The starting design is an antibody Fv modelled across the β-strands of a YxeA family protein from Bacillales, with both its heavy chain (HC) and light chain (LC) on the target.

Target sequence: MKKKIGWIIATSTALIAAAPLYYFITLSLYEPSEDLYHFPVPTHAKLVGDNEHGHQYDWSRASEENGIPYGFEMVLKANGWEKGEREGASVYYTKGDHTIDLMSTSKHLDILRVDR

Starting design: VH: QVQLVQSGAEVKKPGSSVKVSCKASGGTLTSNAIHWVRQAPGQGLEWIGRISLNSGETNYNQKFKGRATITADKSTSTAYMELSSLRSEDTAVYYCARSTNKYGQLLAYWGQGTLVTVSS VL: QIQLTQSPSSLSASVGDRVTITCSASSSIFNIYWYQQKPGKAPKAWIYYNDNLLSGVPSRFSGSGSGTDYTLTISSLQPEDFATYYCQQYTNLPFTFGGGTKVEIK

Numbering is sequential along each chain; residues marked HC or LC are the binder's, and all others are the target's. HC Ala33, HC His35 and HC Arg50 gather around Glu87, while CDR-H3 hydrogen-bonds to Glu64 and the stretch from Arg86 to Ser90. LC Phe30 lies against Gly49, Asn51, Gly54, His55, Gln56 and Leu112, and LC Tyr49 hydrogen-bonds to Gln56 and Asp110. All structures here, and all gains, losses and neutral effects, are computed rather than measured. Each trial modifies the best design so far, the parent.

Trial 1 combines HC Ala33→Trp with LC Tyr90→His. Affinity is estimated to be far higher than the parent's. Where alanine met only Glu87, tryptophan also covers Glu85 and hydrogen-bonds to it and to the Arg86 backbone. LC His90 gives up the tyrosine's faint contacts with Glu87 and Leu112. The broad indole looks the likelier contributor, though the pairing cannot establish that. Both substitutions carry forward.

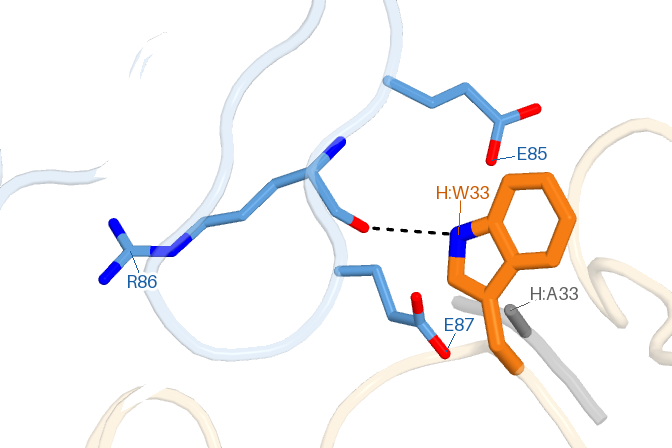
HC Ala33→Trp, with the old side chain gray, the new one orange, and target Glu85, Arg86 and Glu87 blue. Each close-up shows one of several predicted models, with close polar atoms joined by dashes; the text goes by what most predictions agree on, which may be fewer bonds.

Trial 2 makes HC Asn54→Tyr and HC Ser55→Arg in CDR-H2. In silico, affinity declines. The tyrosine lies more fully against Glu85 than asparagine did, but the arginine loses serine's hydrogen bond to that carboxylate and forms no salt bridge in return. Opposite charge nearby is apparently not enough, and the parent stays.

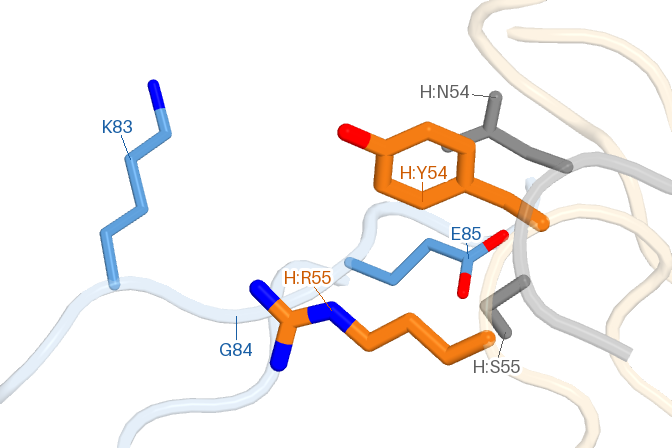
HC Asn54→Tyr and HC Ser55→Arg beside target Lys83, Gly84 and Glu85.

Trial 3 introduces HC Ser99→Val and HC Gly104→Tyr in CDR-H3. The variant is predicted to gain affinity. Valine rests on Glu87, which serine only grazed in the parent. The tyrosine keeps glycine's backbone hydrogen bond to Ala89, adds one to Glu64, and lays its ring against Glu64, Ala89 and Thr105. The extra buried surface plausibly outweighs the loss of a salt bridge from HC Lys102 to Glu65. Both are kept.

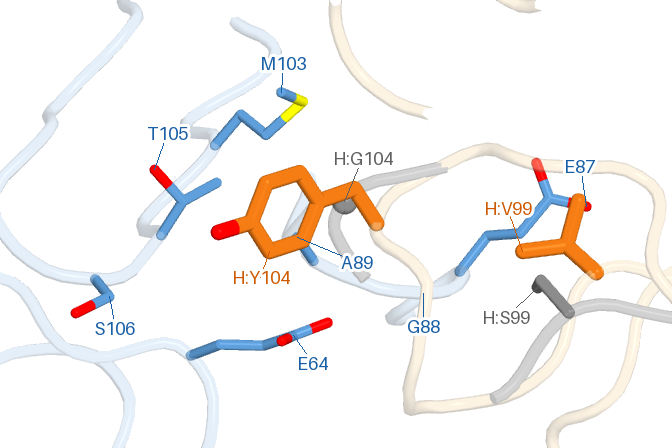
HC Ser99→Val and HC Gly104→Tyr with target Glu64, Glu87, Ala89 and Thr105.

Trial 4, HC Lys102→Tyr alone, seems to hurt predicted binding badly. The lysine only brushed Glu64, and the variant cannot be placed reliably on the target, so the contacts do not explain the loss. The lysine stays.

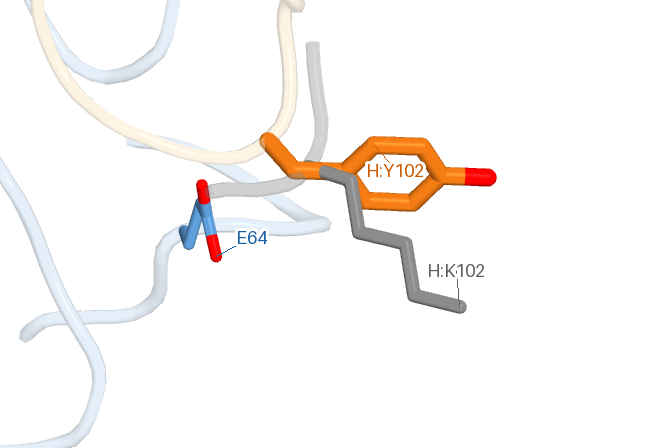
HC Lys102→Tyr near target Glu64, with the variant overlaid on the parent's pose.

Trial 5 pairs HC Arg50→Met with LC Tyr49→Trp. Estimated affinity is far below the parent's. Neutral methionine cannot replace arginine's salt bridge to Glu87 or its hydrogen bond to Tyr92. Tryptophan lacks the phenolic hydroxyl, and the bonds to Gln56 and Asp110 disappear as the Fv shifts on the target. Either loss could account for the result, and neither substitution is kept.

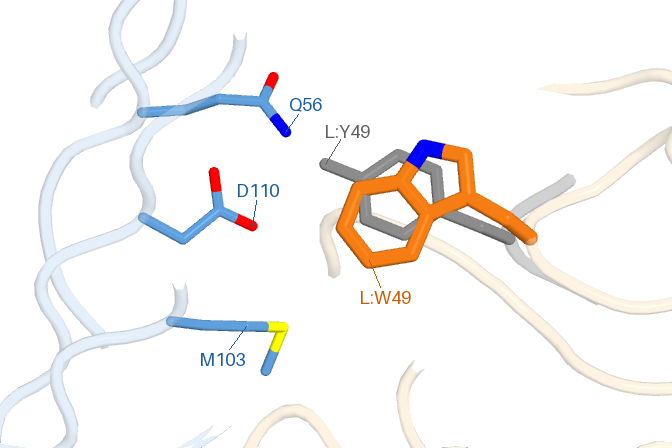
LC Tyr49→Trp with target Gln56, Met103 and Asp110.

Trial 6 makes LC Pro94→Arg in CDR-L3. Computed affinity improves. Neither residue holds a persistent contact with the target, so the effect is presumably indirect, perhaps through loop conformation. Elsewhere, HC Tyr104 gains Met103 and Ser106 and the HC Lys102 backbone bonds to Glu64, while hydrogen bonds to Ala89 and Ser90 lapse. This variant becomes the parent.

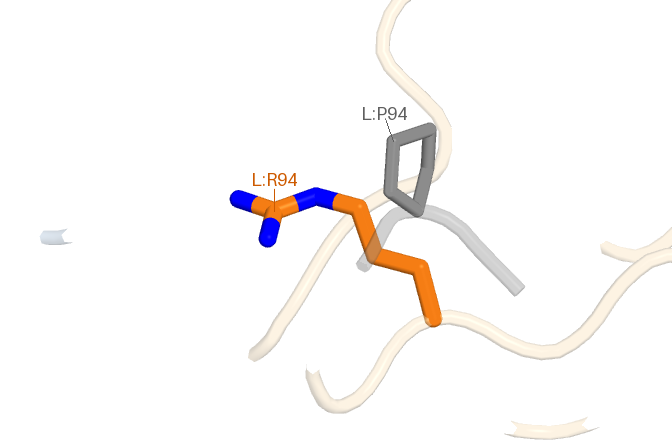
LC Pro94→Arg, with no target residue near enough to draw.

Trial 7 combines HC Trp33→Tyr with LC Ile29→Leu. The variant is expected to keep about the parent's affinity. Tyrosine still covers Glu85 and Glu87, trading the Arg86 backbone bond for contact with Tyr92, which suggests that either aromatic ring can serve. Leucine, like isoleucine, only skims Asn51. The parent is retained.

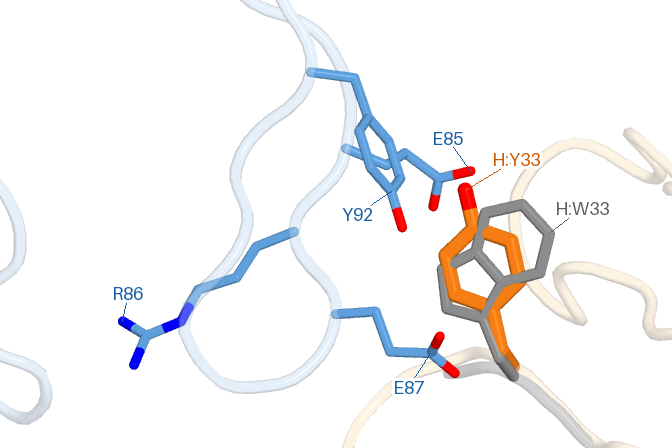
HC Trp33→Tyr with target Glu85, Arg86, Glu87 and Tyr92.

Trial 8, HC Ser55→Ile with LC Ser28→Thr, looks binding-neutral in the model. Isoleucine exchanges the hydrogen bond to Glu85 for packing, and HC Asn54 closes in too, perhaps compensating. Threonine preserves the Asn51 hydrogen bond, which comes from the binder's backbone and needs no particular side chain. Neither is adopted.

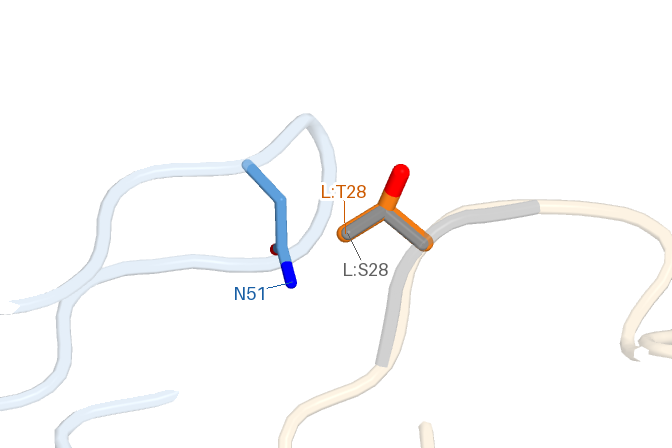
LC Ser28→Thr beside target Asn51.

Trial 9 makes HC Tyr104→Lys and LC Phe30→Thr. Affinity is estimated to be much lower than the parent's. Lysine reaches Ala89 and Thr105 but loses Glu64, Met103 and Ser106, and threonine retains only Gln56 from the phenylalanine's broad patch. Both chains thus surrender aromatic packing, a likely cause that cannot be apportioned between them. The parent stands.

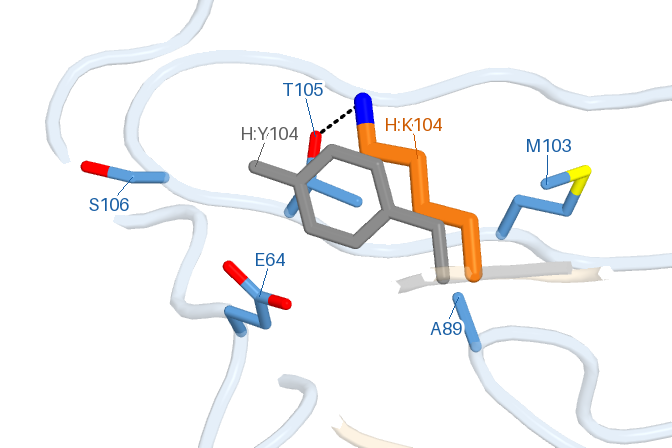
HC Tyr104→Lys with target Glu64, Ala89, Met103, Thr105 and Ser106.

Trial 10 pairs HC Ser31→Tyr with LC Asn92→Thr. In silico, affinity is on par with the parent. Tyrosine turns a marginal position into a contact with Arg86, while threonine loses asparagine's hydrogen bond to the Asp115 backbone. The effects may cancel, or both may be small. Neither carries forward.

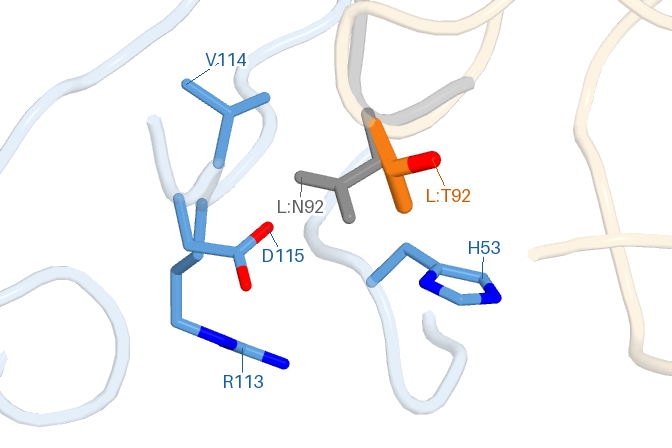
LC Asn92→Thr with target His53, Arg113, Val114 and Asp115.

Trial 11 introduces LC Phe30→Ser and LC Tyr49→Asn. The variant is predicted to lose a great deal of affinity. Serine hydrogen-bonds to Gln56 and Asp110, the tyrosine's former partners, while the shorter asparagine falls out of contact. Satisfying those polar groups apparently cannot replace rings lying over Leu112, Met103 and their neighbours. Both aromatics stay.

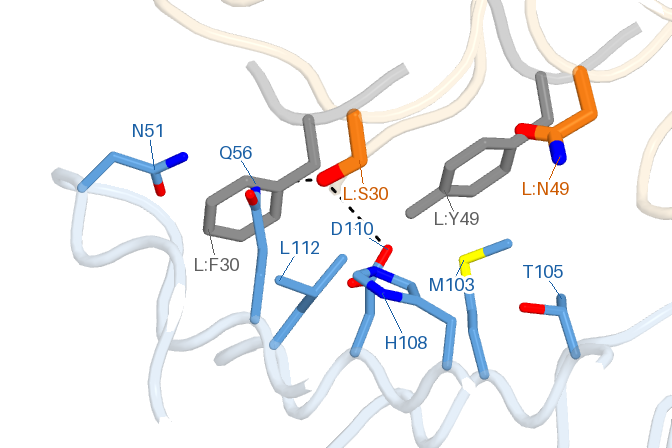
LC Phe30→Ser and LC Tyr49→Asn with target Gln56, Met103, Asp110 and Leu112.

Trial 12, HC Asn101→Leu with HC Lys102→Asn, seems neutral for predicted binding. Leucine leans on Glu64 where asparagine leaned on Arg86, and HC Asn102 keeps the backbone bond to Glu64. The lysine's charge therefore looks dispensable, at least in this pairing. The parent is unchanged.

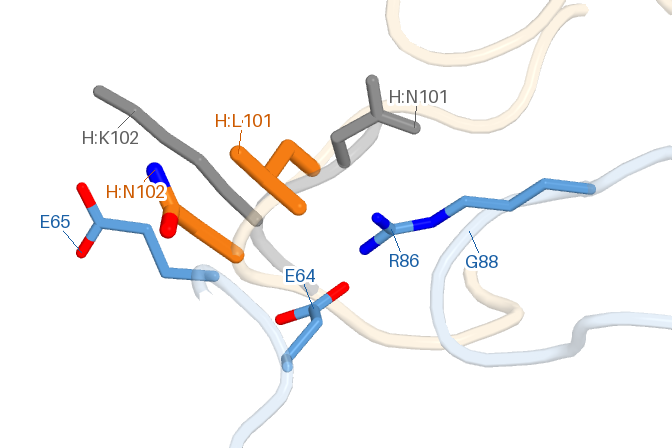
HC Asn101→Leu and HC Lys102→Asn with target Glu64, Glu65, Arg86 and Gly88.

Trial 13 combines HC Asn101→Arg with LC Ile29→Asp. Estimated affinity falls far short of the parent's. Arginine bonds to the Glu64 and Glu65 backbones but brings positive charge close to Arg86, and HC Tyr104 loses its hold on Glu64. Aspartate has as little target contact as isoleucine, though a charge there might disturb the packing within CDR-L1. Either could be responsible, and both are dropped.

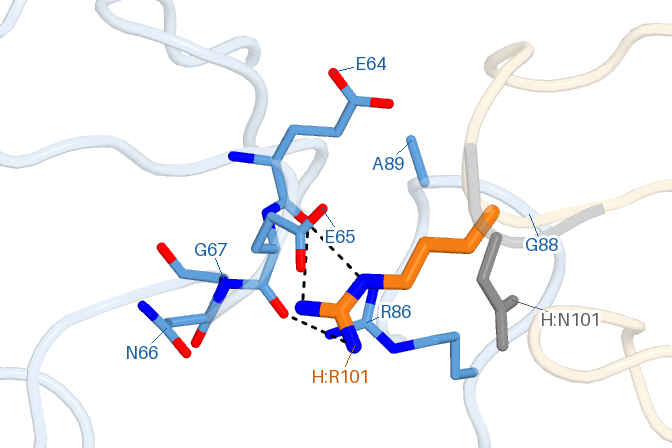
HC Asn101→Arg with target Glu64, Glu65, Arg86 and Gly88.

Trial 14 makes HC His35→Tyr and HC Ser55→Arg. Computed affinity declines sharply. Tyrosine still hydrogen-bonds to Glu87, but HC Val99 loses that residue and HC Arg50 loses its bond to Tyr92, as though the larger ring crowds the site. Arginine again forfeits serine's bond to Glu85, so the tyrosine cannot be singled out. The parent stays.

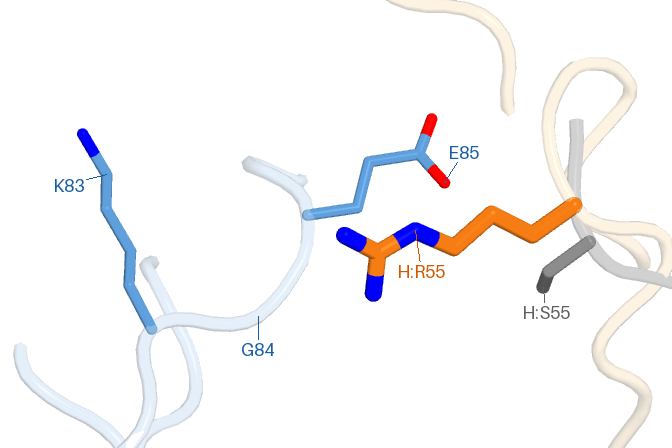
HC Ser55→Arg with target Lys83, Gly84 and Glu85.

Trial 15 introduces LC Ile29→His and LC Phe30→His. The variant is expected to lose much of its affinity. No dependable bound arrangement emerges, leaving no new contacts to read. A smaller, more polar ring may suit the phenylalanine's patch poorly, but its neighbour changes too. Neither is kept.

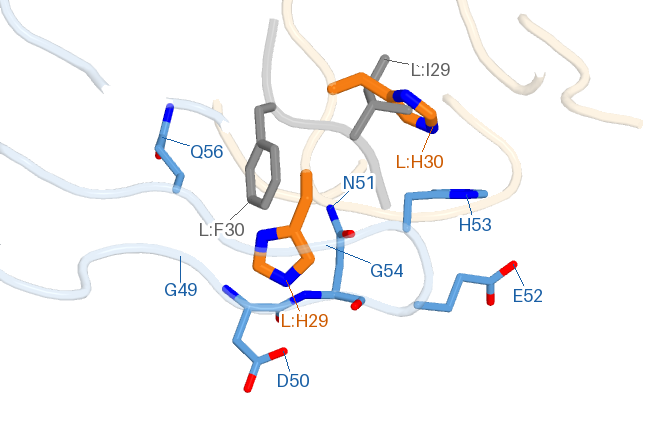
LC Ile29→His and LC Phe30→His overlaid on the parent's pose, near target Gly49, Asn51, Gly54 and Gln56.

Trial 16, HC Lys102→Tyr with HC Gln105→Leu, appears to hurt modelled binding severely. Tyrosine meets Glu65, but the backbone bond to Glu64 is gone. Leucine touches Glu87 yet cannot reproduce glutamine's hydrogen bonds to the Glu87 and Ala89 backbones. Since this tyrosine was damaging alone in trial 4, the leucine's share is uncertain. Both are discarded.

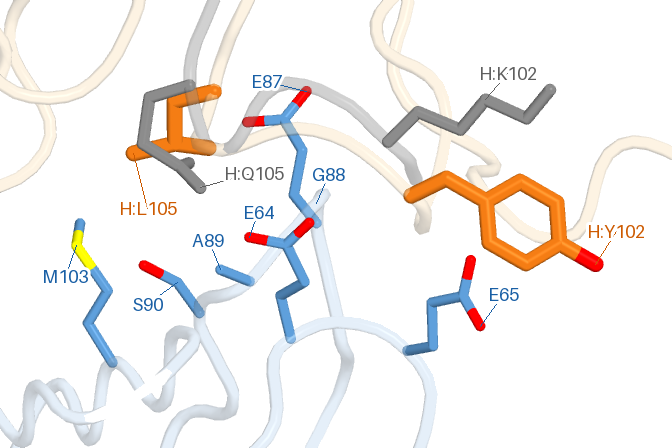
HC Lys102→Tyr and HC Gln105→Leu with target Glu64, Glu65, Glu87 and Ala89.

Trial 17 pairs HC Asn101→Trp with LC Phe30→Ser. Affinity is estimated to be far lower than the parent's. Tryptophan spreads beyond Arg86 onto Glu64, Glu65 and Gly88, but neighbouring backbone bonds to Glu64 break. Serine leaves just a backbone bond to Gln56 in place of the phenylalanine's packing. Added bulk in CDR-H3 apparently does not repay that loss, and may have its own cost. The parent stands.

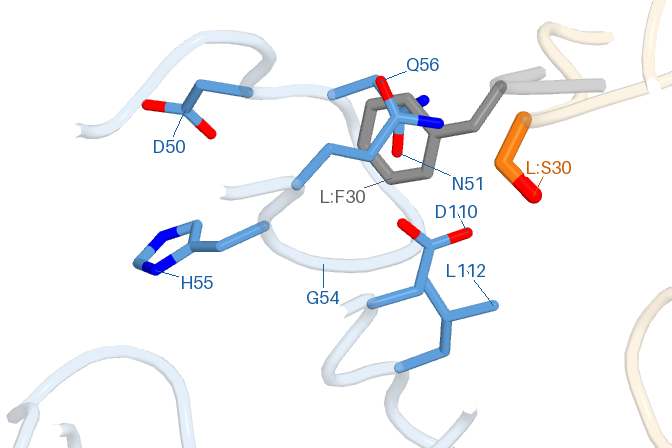
LC Phe30→Ser with target Asn51, Gly54, His55, Gln56 and Leu112.

The best design overall is the trial 6 variant, carrying HC Ala33→Trp, HC Ser99→Val, HC Gly104→Tyr, LC Tyr90→His and LC Pro94→Arg. Its interface is modelled with confidence, and it is predicted to bind far better than the start.

Final design: VH: QVQLVQSGAEVKKPGSSVKVSCKASGGTLTSNWIHWVRQAPGQGLEWIGRISLNSGETNYNQKFKGRATITADKSTSTAYMELSSLRSEDTAVYYCARVTNKYYQLLAYWGQGTLVTVSS VL: QIQLTQSPSSLSASVGDRVTITCSASSSIFNIYWYQQKPGKAPKAWIYYNDNLLSGVPSRFSGSGSGTDYTLTISSLQPEDFATYYCQQHTNLRFTFGGGTKVEIK

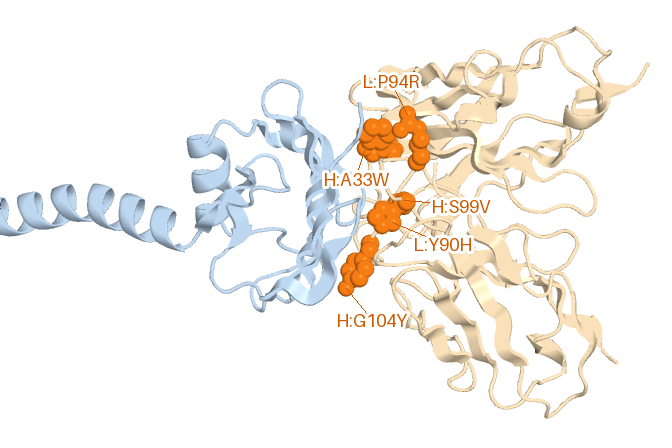
The final complex, with the target pale blue, the binder pale orange and side chains that differ from the start as orange spheres.

The predictions favor aromatic cover over this target's strands, combined with well-placed polar groups. Around Glu85 and Glu87, that means tryptophan or tyrosine at HC 33, with HC His35 and HC Arg50 engaging Glu87 and HC Val99 alongside. In CDR-H3 they favor HC Tyr104 spanning Glu64 to Thr105, intact backbone bonds to Glu64, and possibly the amide of HC Gln105. On the light chain they favor LC Phe30 over the patch from Gly49 to Gln56, LC Tyr49 bonding to Gln56 and Asp110, and LC Arg94, seemingly for indirect reasons.

They disfavor tyrosine at HC 102 and every variant tried with a smaller, polar residue at LC 30. Arginine at HC 55 or HC 101 and polar residues at LC 29 also look best avoided, though these preferences, like most here, rest on paired substitutions.